Engineer: The target is a DUF3077 domain-containing protein from Luteibacter, and the site is a helical surface mixing aromatic, aliphatic and charged residues. Our binder is a nanobody, numbered sequentially rather than by antibody convention.

Target: MRNFMNTADQSSEAACVDPSIHDLLNEATEWLQYSRGVTATLSDLVHEADVVDCKQMSMSLDAVAAMTQAALHLVNEAHVRWHVAQSP

Starting binder: QWQLVESGGGLVQAGGSLRLSCTASGFTLSDVLNGWYRQTAGNEREWVAFISRSGSPIYADSVKGRFTISRDNAKNTVYLQMNSLKPEDTAVYYCAAIYLEPDGDSSYVKFYWGQGTPVTVSS

Predicted structure:
Amino acid sequence: MRNFMNTADQSSEAACVDPSIHDLLNEATEWLQYSRGVTATLSDLVHEADVVDCKQMSMSLDAVAAMTQAALHLVNEAHVRWHVAQSP
Amino acid sequence: QWQLVESGGGLVQAGGSLRLSCTASGFTLSDVLNGWYRQTAGNEREWVAFISRSGSPIYADSVKGRFTISRDNAKNTVYLQMNSLKPEDTAVYYCAAIYLEPDGDSSYVKFYWGQGTPVTVSS
């Protein structure tokens, strides 16, 4: 049983542990998996719907946007760190 | 069997603070995505914050810098610390647990909701 919650929050004091590029990409992957899951679930609901609740749809789409943006930020950070690491 | 119970709502003056709690039973919060939503009197429900299984938070723009989501795995509880509250933060706040179901080559989510805790911010 694995706990991933503390990758960026490793210490009760001002710890100086930076996330690795791998950790950033793993976290981005997690957000993308949830974004895909919500999108697939919405697709099934719309496909089967007699009635679509526009407010529930809106809140689900807002969540998808937030998860995708979080993943993009993490990928961009990983790219920056990789570029810096290639500099001797 | 899966239950989420929110607490900590109430009446507070603008500029004040509240801490909402959501305790899970029947499952482990750190195995799922956790979050908070709110629904205003105008019938619009909106996303507020998520915390990933690894503990990374994300926030809606309207609450960034004022709200903090956190999780205590020993207590199986997720929190929403709400600071610098404004009258527009008045809503019923719902805790959500979002389980990612594996399904072959695709994944689906299930949402589990608490019953809500009302927050009123007076000017």

Analyst: Every structure and binding change here is a computed prediction, not an observation. Each round edits the best binder so far, called the template.

Engineer: Begin with I58V/L100I/P102D. In CDR2, I58 rests on target W31, A66 and A70. In CDR3, L100 meets target Q33 and Y34, while P102 has no steady partner. Is the variant stronger or weaker?

Analyst: Weaker, by prediction, so the template stays. No reliable pose emerges, and the three edits' effects cannot be separated.

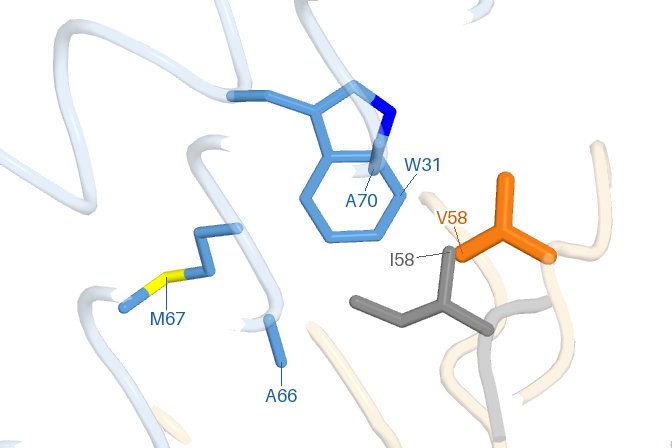
Binder edit I58V, old side chain gray and new orange, with target W31, A66, M67 and A70 in blue. The close-ups each come from a single predicted structure, whose polar contacts are dashed; a bond that most other predictions lack is treated as absent in the text.

Engineer: In CDR3, S107 grazes target R36, G37 and A40; Y108 contacts target A40, T41 and D44; and V109 meets target G37, V38 and T41. True or false: S107V/Y108S/V109A strengthens binding.

Analyst: False; predicted binding is essentially unchanged, and the template stays. V107 meets target G37, S108 barely reaches the surface, and A109 retains target V38 and T41. Binder D103 nears the like-charged target D44, so gains and losses may cancel.

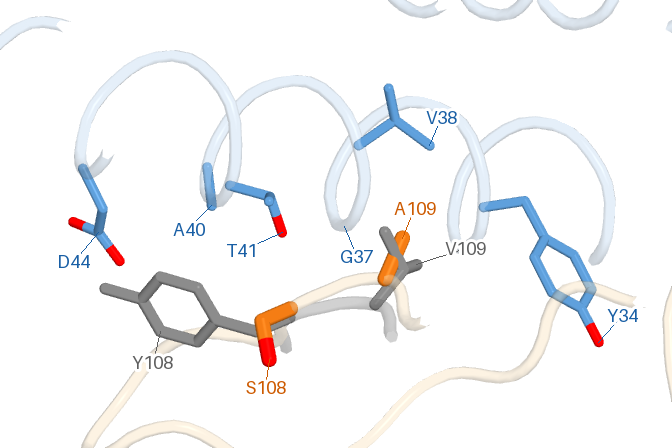
Y108S and V109A beside target G37, V38, T41 and D44.

Engineer: Evaluate I58V/Y108S: better, worse or equivalent? I58 lies against target W31, A66 and A70, and Y108 hydrogen-bonds to target D44.

Analyst: A worse binder in the prediction, with no dependable pose, so it is dropped. Suspicion falls on I58V, shared with the first round, though it has not been isolated.

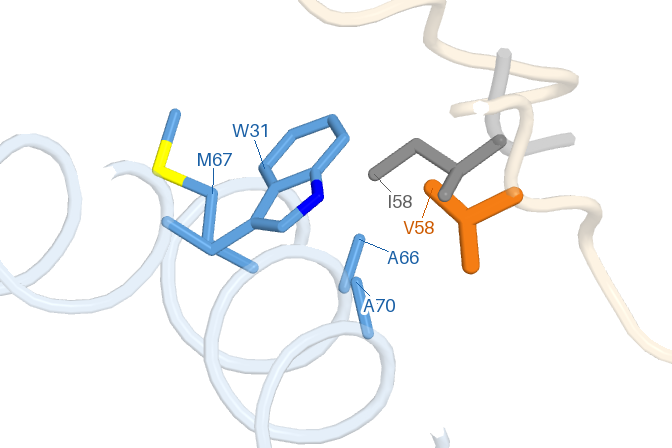
I58V beside target W31, A66, M67 and A70.

Engineer: P102 has no steady contact, while Y108 and V109 lie along the target helix from G37 to D44. If I introduce P102D/Y108S/V109A, does binding go down?

Analyst: No, it is predicted to rise, making this the template. D102 has no steady partner, and S108 only brushes the target. A109 adds a backbone-to-backbone hydrogen bond with target G37, suggesting that smaller side chains let the loop settle closer.

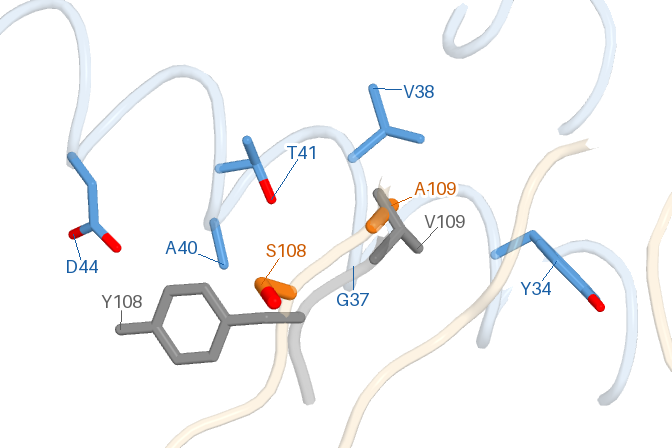
Y108S and V109A with target G37, V38, A40, T41 and D44.

Engineer: Is R53N/I58L/I98S likely to gain or lose affinity? CDR2's R53 forms a salt bridge with target E30, I58 sits against target W31, A66 and A70, and CDR3's I98 touches target Y34.

Analyst: Likely to lose it, so we keep the template. The pose is uncertain; losing the charge, reshaping position 58 or removing hydrophobic surface could each contribute.

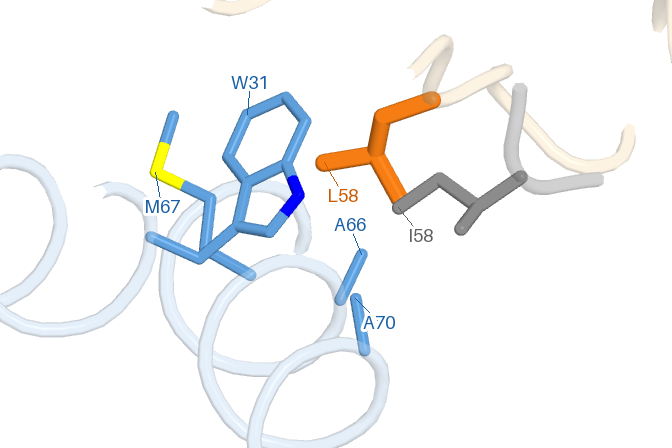
I58L beside target W31, A66, M67 and A70.

Engineer: CDR2's F50 nestles among target W31, A63, A66 and M67, and I98 touches target Y34. Does F50K/I98W make a stronger binder or a weaker one?

Analyst: A far weaker one, as modelled, and it is discarded. No convincing pose appears. Burying lysine's charge in a hydrophobic patch is probably costly, though the tryptophan may also crowd the interface.

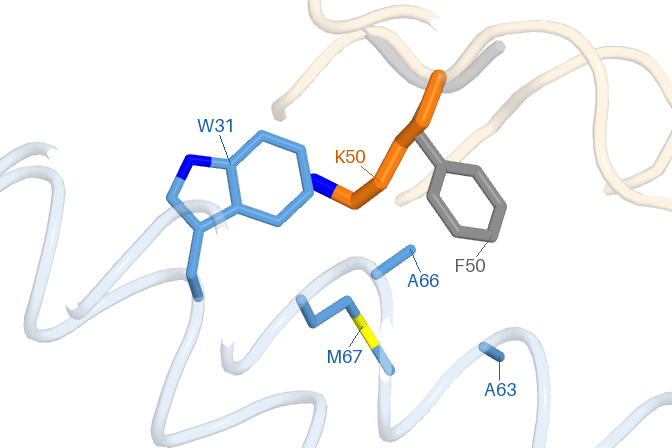
F50K, laid onto the template's pose, with target W31, A63, A66 and M67.

Engineer: S108 skims target G37 and T41, while A109 hydrogen-bonds to both through its backbone and touches target V38. True or false: the reversal S108Y/A109V strengthens binding.

Analyst: False; computed binding weakens, so S108 and A109 stay. Y108 regains packing against target A40, T41 and D44, but V109 lacks the bond to target G37, and binder F111 leaves target V38. The smaller pair apparently fits better alongside binder D102.

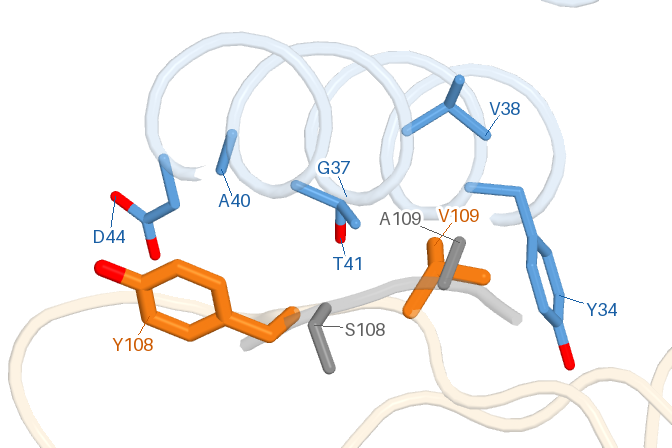
S108Y and A109V beside target G37, V38, T41 and D44.

Engineer: Evaluate P57T, at a CDR2 proline with no lasting target contact: better, worse or equivalent?

Analyst: Better, by prediction, and it joins the template. T57 only grazes target W31. Binder S52 gains a hydrogen bond to target E30, and framework W47 reaches target D62 and A63, although binder S56 loses its bond to target E27. Removing proline's backbone constraint may let its neighbours adjust.

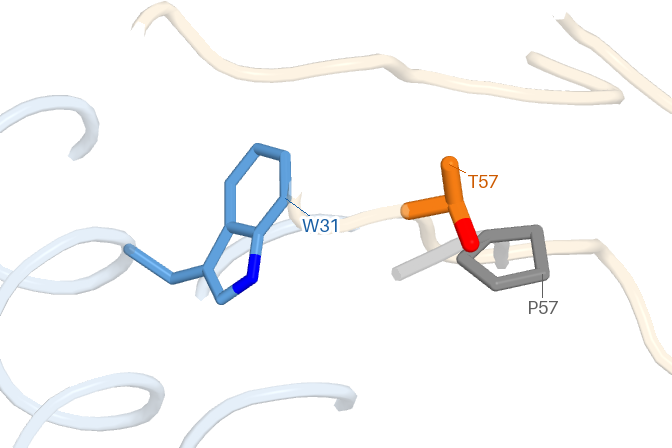
P57T beside target W31.

Engineer: CDR1's L33 touches target W31 and Y34; I58 now meets target W31, A66 and M67; and A109 sits by target V38 and T41. With L33Y/I58W/A109L, does binding go down?

Analyst: Yes, predicted binding drops sharply, and the template stands. There is no trustworthy pose. Enlarging three contact residues probably overfills the interface, but none can be blamed alone.

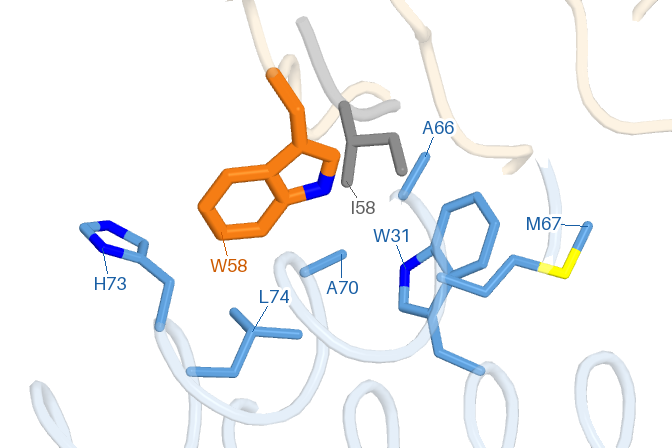
I58W with target W31, A66, M67, A70, H73 and L74.

Engineer: Assess I58V alone, at that same contact with target W31, A66 and M67. Will it gain or lose affinity?

Analyst: It is expected to lose affinity, so I58 stays. Valine touches target W31 and A70 but not A66 or M67, and binder W47 loses target D62. Isoleucine's extra carbon seems to help fill this patch, which also fits the earlier I58V rounds.

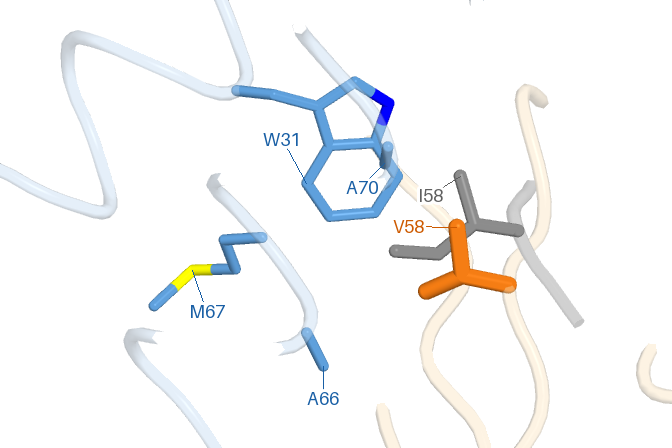
I58V with target W31, A66, M67 and A70.

Engineer: L33 lies against target W31 and Y34, and L100 against target Q33 and Y34. Which describes L33W/L100M, stronger or weaker?

Analyst: Much weaker in the prediction, so neither edit is kept. With no reliable pose, crowding is only an inference, but both variants with a large aromatic at binder position 33 fare badly.

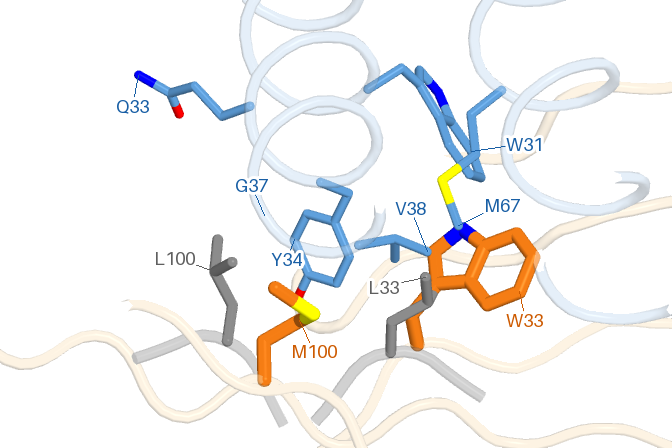
L33W and L100M beside target W31, Q33 and Y34.

Engineer: Take the same two leucines around target Y34. True or false: L33V/L100I strengthens binding.

Analyst: True, modelled binding improves, and this becomes the template. Both new residues pack only against target Y34. Binder S56 and A109 regain hydrogen bonds to target E27 and G37, respectively, while some packing on target A63 and M67 goes. The beta-branched pair may seat the loops better, though neither edit earns separate credit.

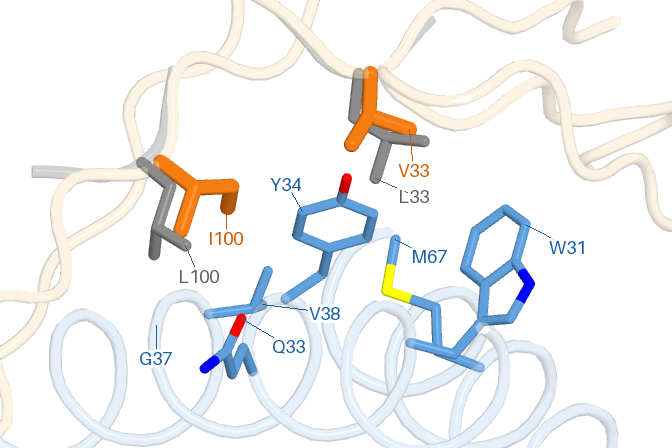
L33V and L100I beside target W31, Q33 and Y34.

Engineer: CDR2's S56 hydrogen-bonds to target E27 and W31, and CDR3's F111 touches target V38. Is S56Y/F111L better, worse or equivalent?

Analyst: Equivalent, as computed, leaving the template unchanged. Y56 lies against target E27, E30 and W31 without those bonds, and L111 shifts to target M59 and S60. New packing may offset what is lost.

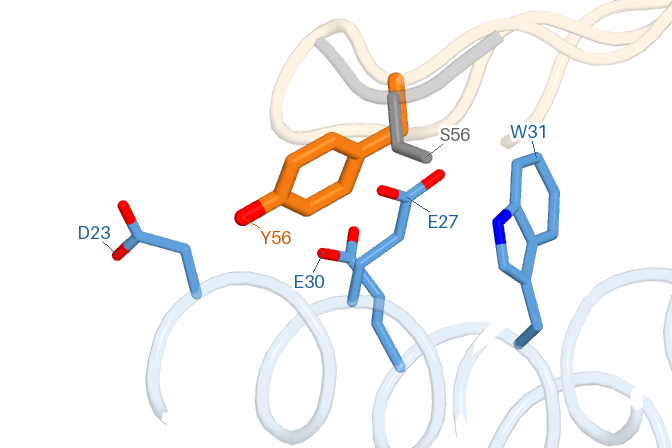
S56Y with target D23, E27, E30 and W31.

Engineer: CDR2's S52 hydrogen-bonds to target E30 and tucks against target W31 and Y34. If I introduce S52Q, does binding go down?

Analyst: Yes, it is predicted to drop, so serine stays. Glutamine bonds to the backbone of target E30 but leaves Y34. Binder R53, S54 and S56 each lose a hydrogen bond, suggesting that the longer side chain displaces CDR2 at a cost that new CDR3 contacts cannot repay.

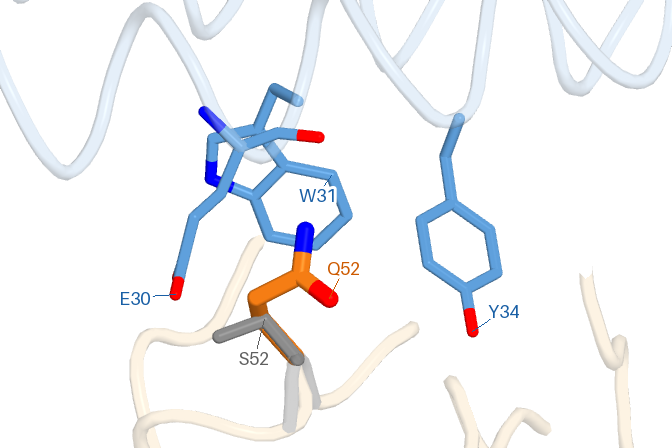
S52Q beside target E30, W31 and Y34.

Engineer: CDR1's V32 has no steady partner, while S107 touches target R36 and hydrogen-bonds to its backbone. Is V32M/S107A likely to gain or lose affinity?

Analyst: Likely to gain, and both edits enter the template. M32 makes no steady contact, and A107 still rests on target R36. The backbone of binder D105 now bonds to that arginine, and binder F50 regains target M67. The loops may settle differently, but the contacts do not reveal which edit helps.

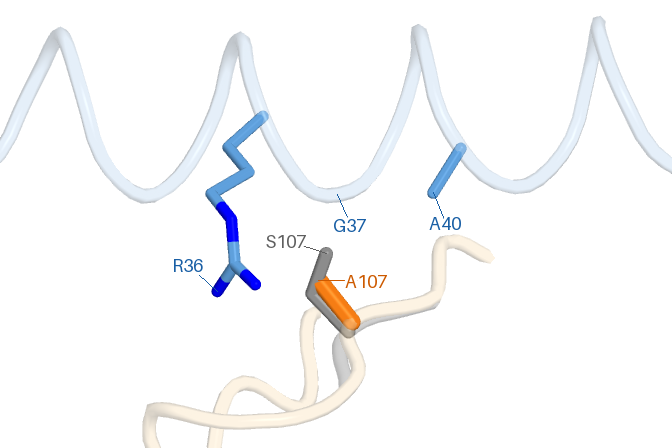
S107A with target R36, G37 and A40.

Engineer: CDR2's S54 hydrogen-bonds to target E30, and D102 by now forms a salt bridge with target R36. Is S54T/D102P stronger or weaker than the template?

Analyst: Weaker, by prediction, and it is set aside. T54 preserves the bonds to target E30, but P102 loses the salt bridge, and binder D105 and A109 lose backbone bonds to target R36 and G37. That points toward D102P, without isolating it.

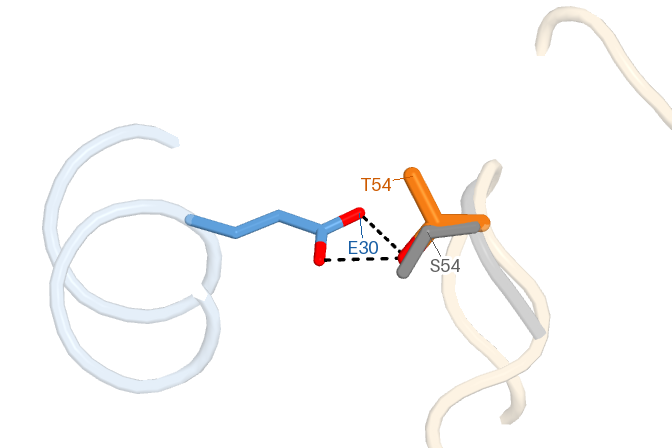
S54T beside target E30.

Engineer: R53 hydrogen-bonds to target E30 and Y34, S54 to target E30, and A109 to target G37 and T41. Assess R53W/S54N/A109F: gain or loss of affinity?

Analyst: A large loss is expected, so the template holds. W53 keeps target Y34 but loses E30, while N54 retains a bond to that glutamate. F109 reaches target L42 and S60 but gives up G37. Added bulk may pull both loops out of their backbone hydrogen bonds, despite new contacts elsewhere.

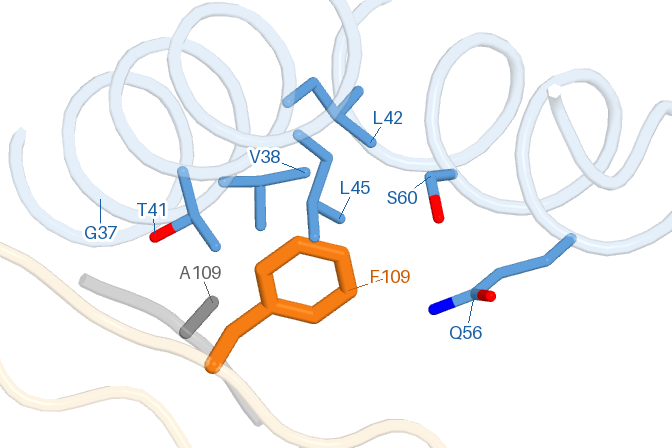
A109F with target G37, V38, T41, L42 and S60.

Engineer: Which design comes out best overall?

Analyst: The one carrying V32M/L33V/P57T/L100I/P102D/S107A/Y108S/V109A. It is predicted to bind far better than the start, with a confidently modelled interface.

Final binder: QWQLVESGGGLVQAGGSLRLSCTASGFTLSDMVNGWYRQTAGNEREWVAFISRSGSTIYADSVKGRFTISRDNAKNTVYLQMNSLKPEDTAVYYCAAIYIEDDGDSASAKFYWGQGTPVTVSS

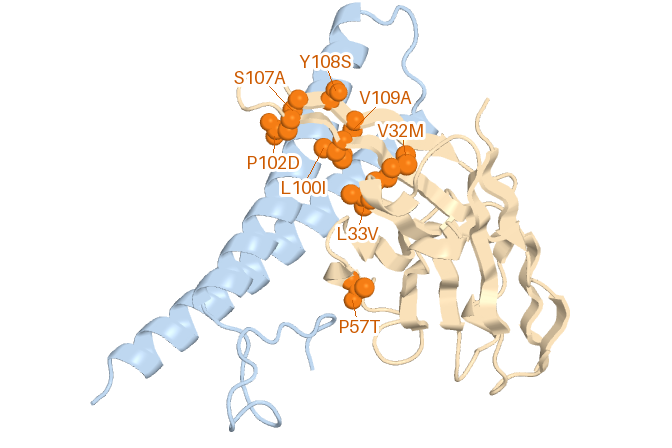
The final complex, target pale blue and binder pale orange, with side chains that differ from the start as orange spheres.

Engineer: What does this target want from a binder?

Analyst: The predictions favor hydrophobic side chains sized to fit. Binder F50 and I58 cover the target patch around W31, A66 and M67, with isoleucine preferred over valine at 58. Binder V33 and I100 flank target Y34. Framework Y37, R45 and W113 meet target M59, though no edit tests them.

Around that core, they favor small polar residues in CDR2, especially S52 beside target E30, and threonine over proline at 57. In CDR3, they favor aspartate at 102 near target R36 and small residues at 107 to 109, where the backbone can bond to target G37 and T41.

They disfavor glutamine at binder position 52 and variants with a charge at 50 or added bulk at 33, 58 or 109. Only the preferences at 52, 57 and 58 rest on single edits; the others are inferred from combinations.